Side-chain substitutions in a nanobody designed against a Chloroflexota cyclase

The starting design was a nanobody of 120 residues, modelled against a cyclase from Chloroflexota with its CDR2 and neighbouring framework lying across a helical surface and an adjacent strand. All structures and binding outcomes described here came from computation, and none was measured.

Target sequence: MEAGTMAHQFVPHTVDDYDRWRAAYDDHLPTRQEYGLKELGVHRGADNSNDITIVFEAESLERVMAFAESSDLKEAMIAAGVQGMPDIWFTD

Starting nanobody: QVQLQESGGGLVQAGGSLRLSCAASGSDDRLLMMGWYRQAPGKQRELLASITSFGLRAYADSVKDRFTISRDNAKNTVYLQINSLKPEDTAVYYCNSRYEDDDGDKYDYWGQGTQVTVSS

The two are predicted to dock like this:
Amino acid sequence: MEAGTMAHQFVPHTVDDYDRWRAAYDDHLPTRQEYGLKELGVHRGADNSNDITIVFEAESLERVMAFAESSDLKEAMIAAGVQGMPDIWFTD
Amino acid sequence: QVQLQESGGGLVQAGGSLRLSCAASGSDDRLLMMGWYRQAPGKQRELLASITSFGLRAYADSVKDRFTISRDNAKNTVYLQINSLKPEDTAVYYCNSRYEDDDGDKYDYWGQGTQVTVSS
Repeated sequence: MEAGTMAHQFVPHTVDDYDRWRAAYDDHLPTRQEYGLKELGVHRGADNSNDITIVFEAESLERVMAFAESSDLKEAMIAAGVQGMPDIWFTD
Repeated sequence: QVQLQESGGGLVQAGGSLRLSCAASGSDDRLLMMGWYRQAPGKQRELLASITSFGLRAYADSVKDRFTISRDNAKNTVYLQINSLKPEDTAVYYCNSRYEDDDGDKYDYWGQGTQVTVSS
């Protein structure tokens, strides 16, 4: 991703409990900001309110990849009760 | 001294499939984050998919329904399955790995690429 171009990242995942997930997600805010991620929305599924999709605006794909590889993210997903390993997608 | 070698490219008819491989060596048993990119003549290199050392996968929206990234940690190899190929998928496909060492130095390793050509 080149400088001056924002990417959008979509993170769909299922969680055990929304309130537990939300608390962990909110606690992770400083880390997301360090990696240049800005929340555009948190959406709960109409058929299952524990199906969560987060939409981020990302400063760069390089920073998104670094965030994705971080041990902090892996630990946060476990603590938040995220089920499985989500597939993420991104747009320009 | 990480080295990446792509394979699996070739000529294929539209609607066909290929499985690209990227074998990594020289990482001292460290599992690395890996990505697949492509570059068509006259176009910018674009990220298609990535996979973290622990298996978290990301895809460009344009290919998420047709491409699948996976890894075999025992072989230190990452794969890109590319299905339902279209002539616009014609490009050189590159694998890449990014790494930051304990001193904070950043490394960016690229393979030499493998050509995928899709005929109509």

Numbering is sequential along each chain and follows no antibody scheme; residues belong to the nanobody unless assigned to the target. Arg57, Tyr59 and Asp61 paired their backbones with those of target Ile88 and Phe90. Ser53 hydrogen-bonded to target Glu69, while Leu47, Phe54 and Leu56 covered largely nonpolar surface. Each mutant was compared with its parent, the best design up to that point.

1. The first mutant combined Leu56 to Phe with Arg57 to Glu. Leu56 had rested against target Ala68, Met85, Pro86 and Ile88, and Arg57 had formed a salt bridge with target Asp87. Computed binding went down sharply, and no reliable pose emerged. Charge repulsion at position 57 or crowding at position 56 could have been responsible.

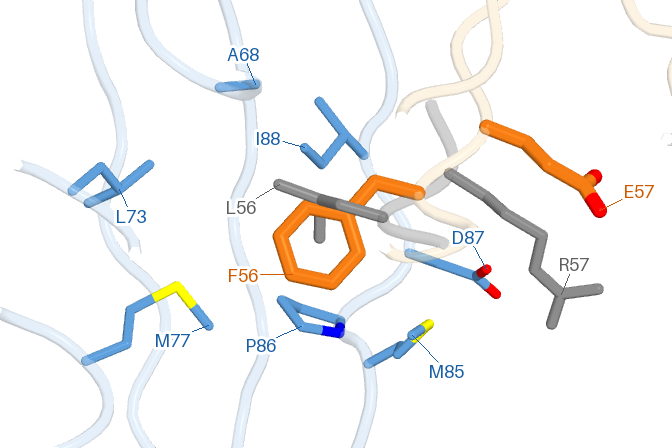
Leu56 to Phe and Arg57 to Glu, with old side chains in gray, new ones in orange, and target residues including Met85, Asp87 and Ile88 in blue. Only one of the repeated predictions is pictured each time, with dashes for its possible hydrogen bonds; only those that persist from model to model count as bonds in the text.

2. Arg98 to Tyr changed a CDR3 residue that had only grazed target Glu62 and Met65. The calculation favored this mutant, which became the parent. The tyrosine packed against both residues, and Glu100 gained a salt bridge to target Arg63, although Met33 lost contact with target Glu69. The ring probably covered the helix better than the flexible arginine had.

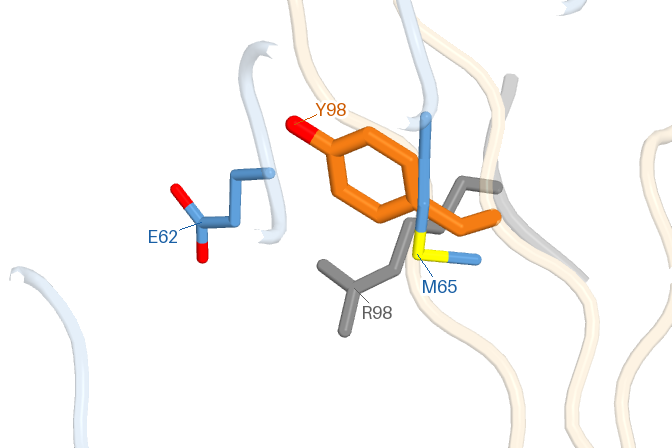
Arg98 to Tyr beside target Glu62 and Met65.

3. Thr52 to Ile replaced a small polar residue lying against target Ala68 and Glu69. The mutant was inferior by the score. Isoleucine additionally reached target Met65, but Tyr98 lost that contact and Lys106 lost a salt bridge to target Glu62. Despite some gains elsewhere, the extra bulk seemed to disturb the surrounding packing.

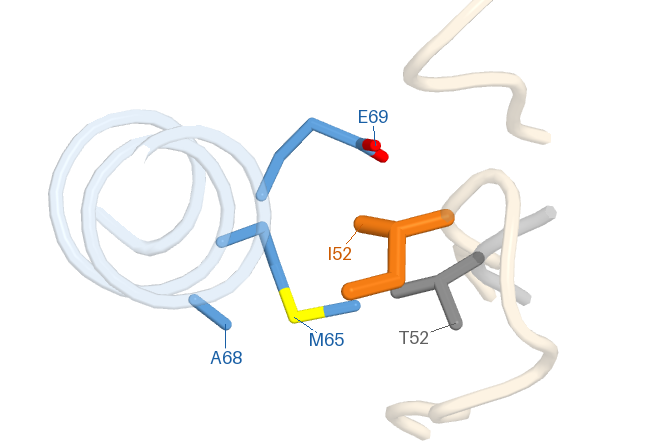
Thr52 to Ile with target Met65, Ala68 and Glu69.

4. Met34 to Val altered a CDR1 residue that had no persistent contact with the target. The substitution was predicted to be neutral, and the parent was retained. Valine likewise stayed out of the interface, which probably explains the indifference, although Tyr37 gained contact with target Leu61.

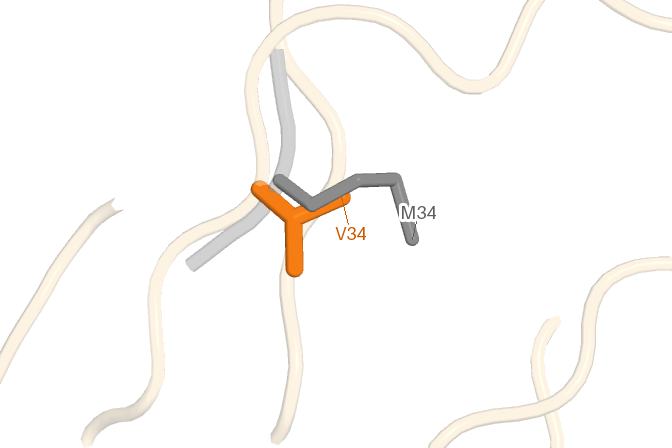
Met34 to Val, with no target residue near enough to be drawn.

5. Arg57 to Ala shortened the residue that had paired with target Asp87 through its charge and with target Ile88 through its backbone. Computed binding went down. Alanine kept neither interaction and merely brushed target Pro86 and Ile88, while Phe54 lost contact with target Met85. A methyl group was apparently too short to engage this loop.

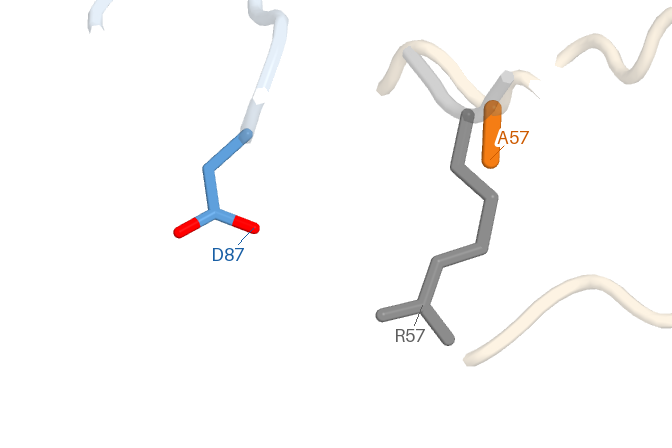
Arg57 to Ala beside target Asp87.

6. Ala58 to Pro was combined with Tyr98 to Asp. Ala58 had lain against target Ile88 and Phe90, and Tyr98 against target Glu62 and Met65. The calculation strongly disfavored the pair and could not place the nanobody with confidence. Proline may have distorted the paired backbone, and aspartate may have repelled target Glu62, but their effects were not separated.

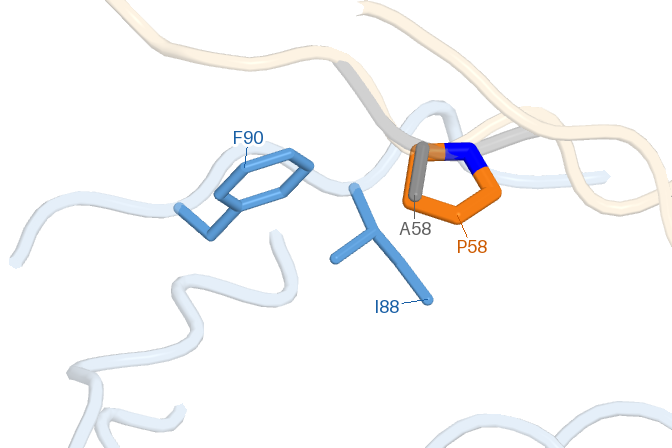
Ala58 to Pro near target Ile88 and Phe90, with the mutant overlaid on the parent's pose.

7. Phe54 to Glu exchanged a ring that had contacted target Glu69, Lys74 and Met85 for a carboxylate. The change was predicted to be highly deleterious, and no dependable complex was obtained. Lost nonpolar packing and repulsion from target Glu69 plausibly outweighed any attraction to target Lys74.

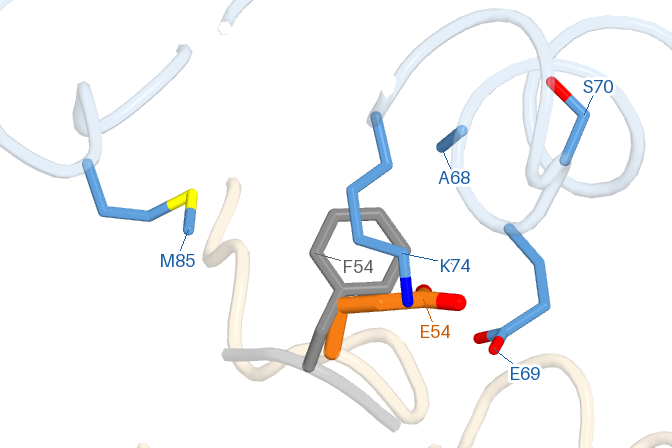
Phe54 to Glu, overlaid on the parent's pose, near target Glu69, Lys74 and Met85.

8. Phe54 to Tyr added a hydroxyl to the same ring, which lay among target Glu69, Lys74 and Met85. Computed binding was essentially unchanged, so phenylalanine stayed. Tyrosine hydrogen-bonded to the backbone of target Ala68 and packed against target Lys74, Met77 and Met85. The cost of taking the hydroxyl out of water may have offset the new bond.

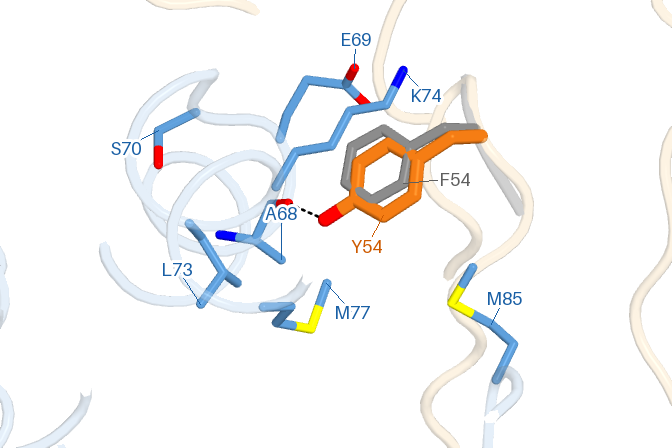
Phe54 to Tyr among target Ala68, Lys74, Met77 and Met85.

9. Leu31 to Gln changed a CDR1 position that had made no lasting contact with the target. The calculation disfavored it. Glutamine lightly touched target Glu69, and Met33 regained its contact there, while Tyr98 lost target Met65. These small shifts did not clearly explain the result.

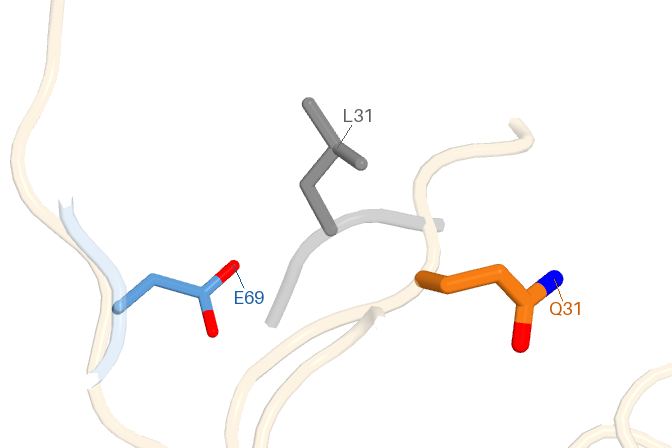
Leu31 to Gln beside target Glu69.

10. Phe54 to Arg put a positive charge where the ring had met target Glu69, Lys74 and Met85. By the score, this mutant was inferior to the parent. Arginine retained only target Glu69, and the pose shifted, breaking the hydrogen bonds of Ser53. A complementary charge seemed unable to replace aromatic packing.

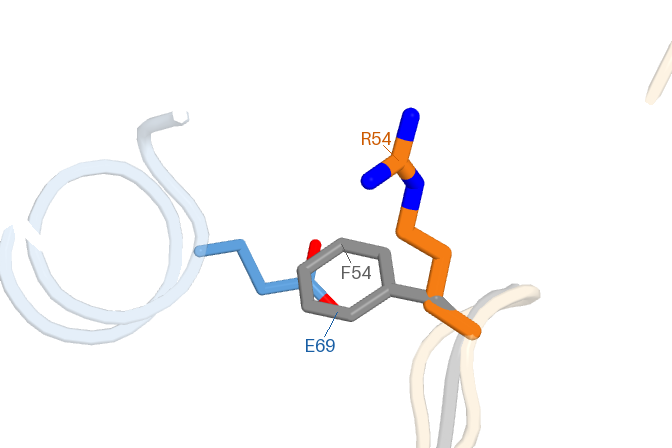
Phe54 to Arg near target Glu69, with the parent overlaid on the mutant's pose.

11. Phe54 to Leu set an aliphatic side chain in place of the ring that had touched target Glu69, Lys74 and Met85. Computed binding fell. Leucine only skimmed target Met85, and Glu100 lost its salt bridge to target Arg63. Hydrophobicity alone appeared insufficient without the reach and flat face of a ring.

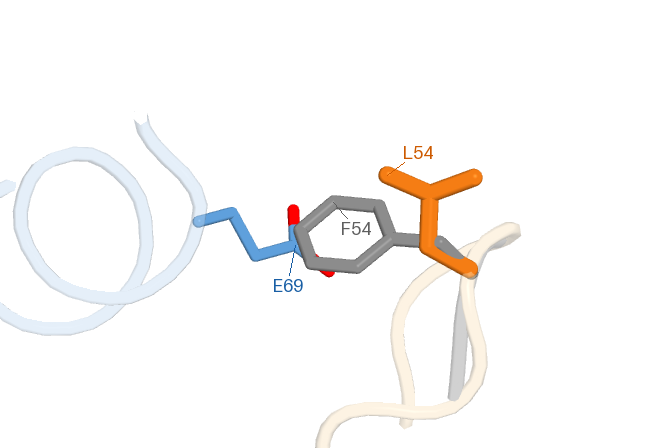
Phe54 to Leu beside target Glu69, with the parent superposed on the mutant's pose.

12. Met33 to Asn was paired with Phe54 to Trp. Met33 had contacted target Met65, and Phe54 target Glu69, Lys74 and Met85. The combination was predicted to be beneficial, and both substitutions were carried forward. Asn33 packed against target Met65 and Glu69, with a backbone hydrogen bond to the latter. Trp54 hydrogen-bonded to the backbone of target Ala68 and lay against target Leu73, Lys74, Met77 and Met85. The indole, a broad ring with its own hydrogen-bond donor, plausibly suited this site, but neither substitution was tested alone.

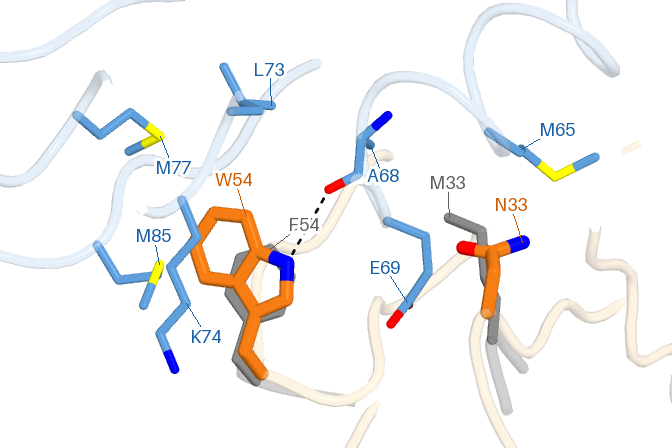
Met33 to Asn and Phe54 to Trp with target Met65, Ala68, Glu69, Leu73, Lys74, Met77 and Met85.

13. Lys106 to Leu removed a positive charge that sat close to the like charge of target Arg63. The mutant was disfavored by the calculation. Leucine made only glancing contact with target Ala66, and the salt bridge between Glu100 and target Arg63 disappeared. The lysine may have helped to hold CDR3 in position.

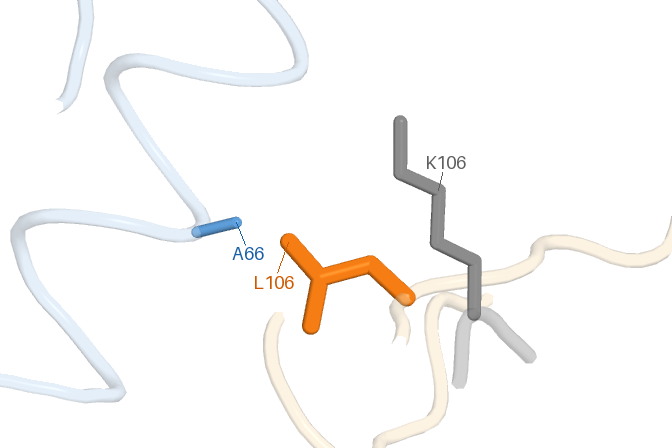
Lys106 to Leu near target Ala66.

14. Arg57 to Tyr replaced the salt-bridge partner of target Asp87, which had also bonded to the backbone of target Ile88. Computed binding went up, and this mutant became the parent. Tyrosine both hydrogen-bonded to and packed against target Asp87, while Glu100 gained a backbone hydrogen bond to target Ser70. A rigid ring with a polar tip apparently more than compensated for the arginine's interactions.

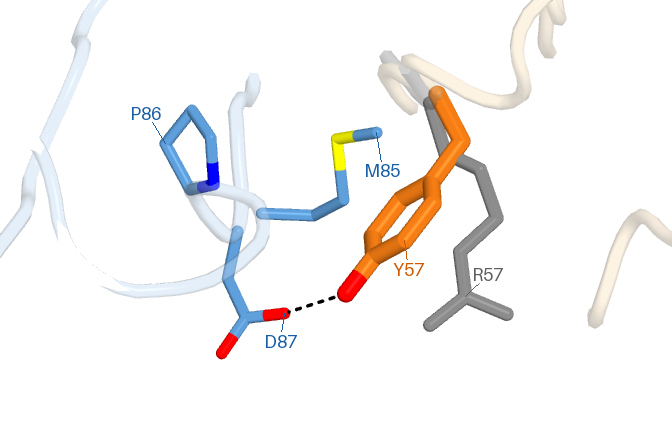
Arg57 to Tyr beside target Met85, Pro86 and Asp87.

15. Asn33 to Tyr enlarged a residue that, in this parent, rested against target Glu69. The mutant was far inferior by the score. Tyrosine contacted target Met65 as well, but Leu47 lost that contact, and Glu100 lost target Arg63 and Ala66. The ring may have crowded a space that had accommodated both methionine and asparagine.

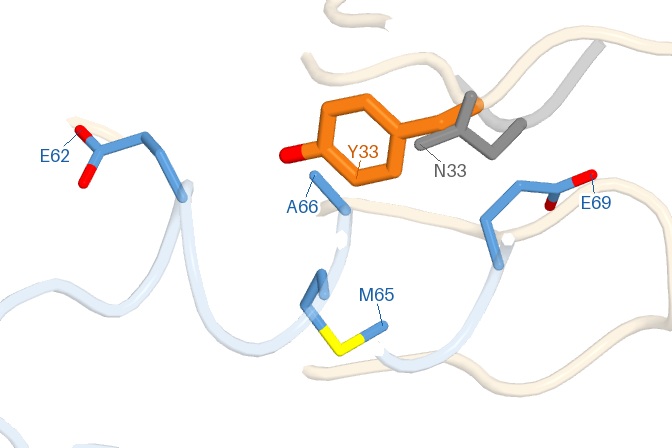
Asn33 to Tyr with target Glu62, Met65, Ala66 and Glu69.

16. Gly55 to His accompanied Tyr98 to Phe. Gly55 had scarcely reached target Met85, whereas Tyr98 had packed against target Glu62 and Ala66 and hydrogen-bonded to the former. Together the changes were predicted to be deleterious. Histidine remained marginal, phenylalanine kept the packing without the hydrogen bond, and Glu100 lost target Ala66 and Ser70. The missing hydroxyl was a plausible cause, although replacing glycine could also have strained CDR2.

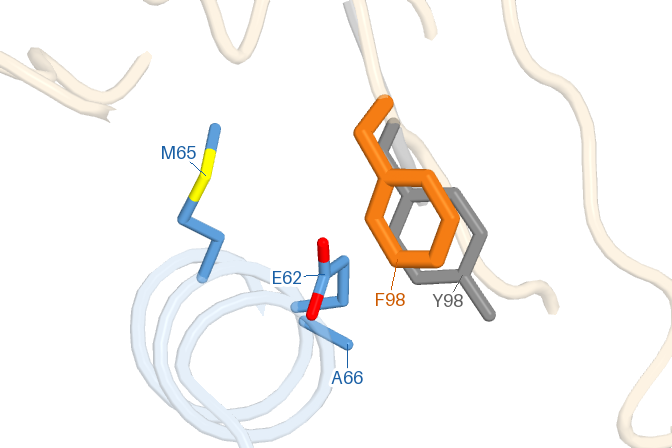
Tyr98 to Phe beside target Glu62, Met65 and Ala66.

17. Tyr59 to Asp was made together with Tyr99 to Lys. Tyr59 had paired its backbone with target Ile88 and Phe90, and Tyr99 had brushed target Glu69 and Ser70. Computed binding dropped steeply. Asp59 preserved the backbone bonds, Lys99 made no stable contact, and Leu47 lost target Met65. These changes hardly explained so large an effect, though a new negative charge near target Asp87 may have contributed.

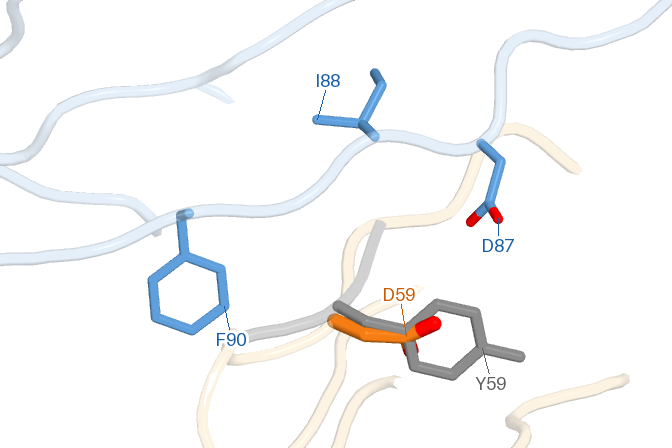
Tyr59 to Asp with target Asp87, Ile88 and Phe90.

18. Ser53 to Arg changed a residue that had hydrogen-bonded to target Glu69 through both backbone and side chain. The calculation disfavored it heavily and gave no trustworthy pose. Despite its complementary charge, arginine was probably too large to preserve this close arrangement.

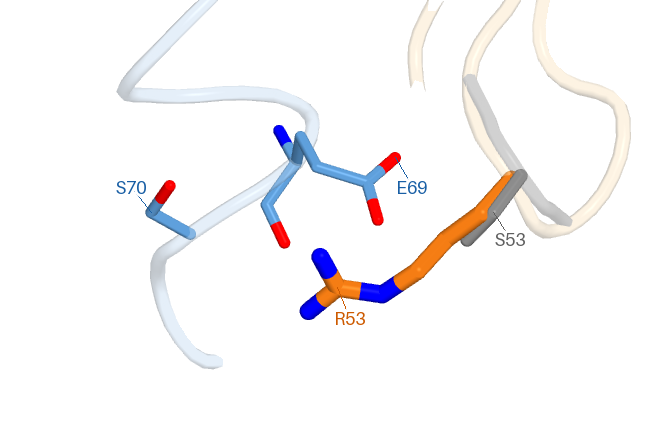
Ser53 to Arg near target Glu69 and Ser70, overlaid on the parent's pose.

19. Tyr57 to Trp was combined with Tyr59 to Phe. Tyr57 had engaged target Asp87, and Tyr59 the backbone of target Ile88 and Phe90. The pair was predicted to be severely deleterious, and the nanobody's placement became uncertain. The bulkier indole or the loss of either hydroxyl could have been the cause.

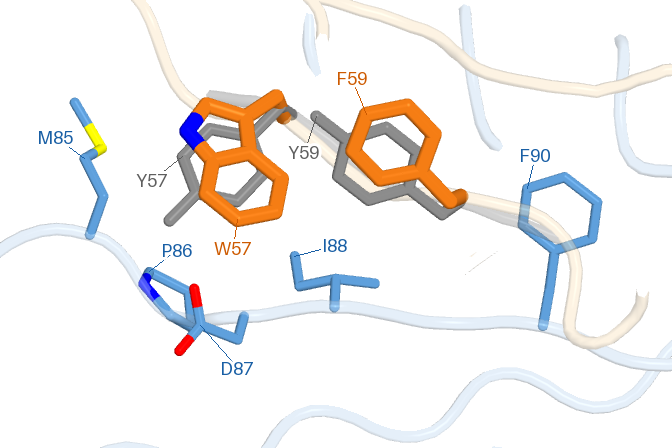
Tyr57 to Trp and Tyr59 to Phe, overlaid on the parent's pose, near target Asp87, Ile88 and Phe90.

The best design overall was mutant 14, which carried Met33 to Asn, Phe54 to Trp, Arg57 to Tyr and Arg98 to Tyr. It was far superior to the starting design by the score, and its interface was predicted with confidence.

Final nanobody: QVQLQESGGGLVQAGGSLRLSCAASGSDDRLLNMGWYRQAPGKQRELLASITSWGLYAYADSVKDRFTISRDNAKNTVYLQINSLKPEDTAVYYCNSYYEDDDGDKYDYWGQGTQVTVSS

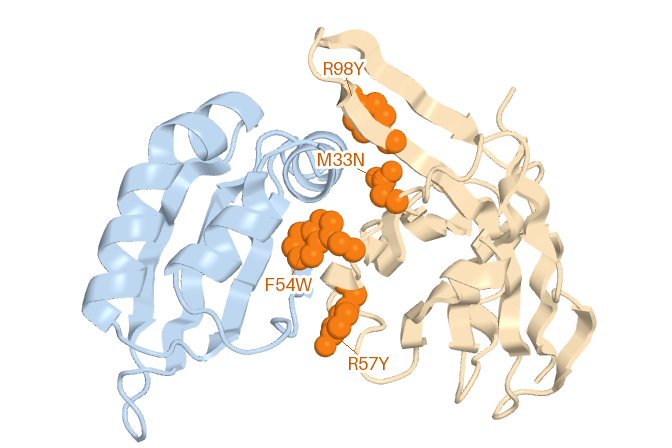
The whole final complex, with the target in pale blue, the nanobody in pale orange, and side chains that differ from the start as orange spheres.

Taken together, the predictions favored a binder that paired the backbone of residues 59 and 61 with target Ile88 and Phe90, supported by nonpolar packing from Leu47, Leu56 and Ala58. They favored a small hydrogen-bonding residue at 53 against target Glu69, and an aromatic ring at 54, with tryptophan faring best when accompanied by Asn33. At 57 and 98, tyrosine was preferred to arginine even though both positions faced acidic target residues, probably because it supplied packing and a hydrogen bond together. The salt bridge from Glu100 to target Arg63 also appeared worth preserving. The predictions argued against added bulk at 52 or 53, tyrosine at 33, charged or aliphatic residues at 54, truncation at 57, and the peripheral substitutions Leu31 to Gln and Lys106 to Leu. Acidic residues at 57, 59 and 98 also looked unfavorable, although each was seen only alongside another substitution.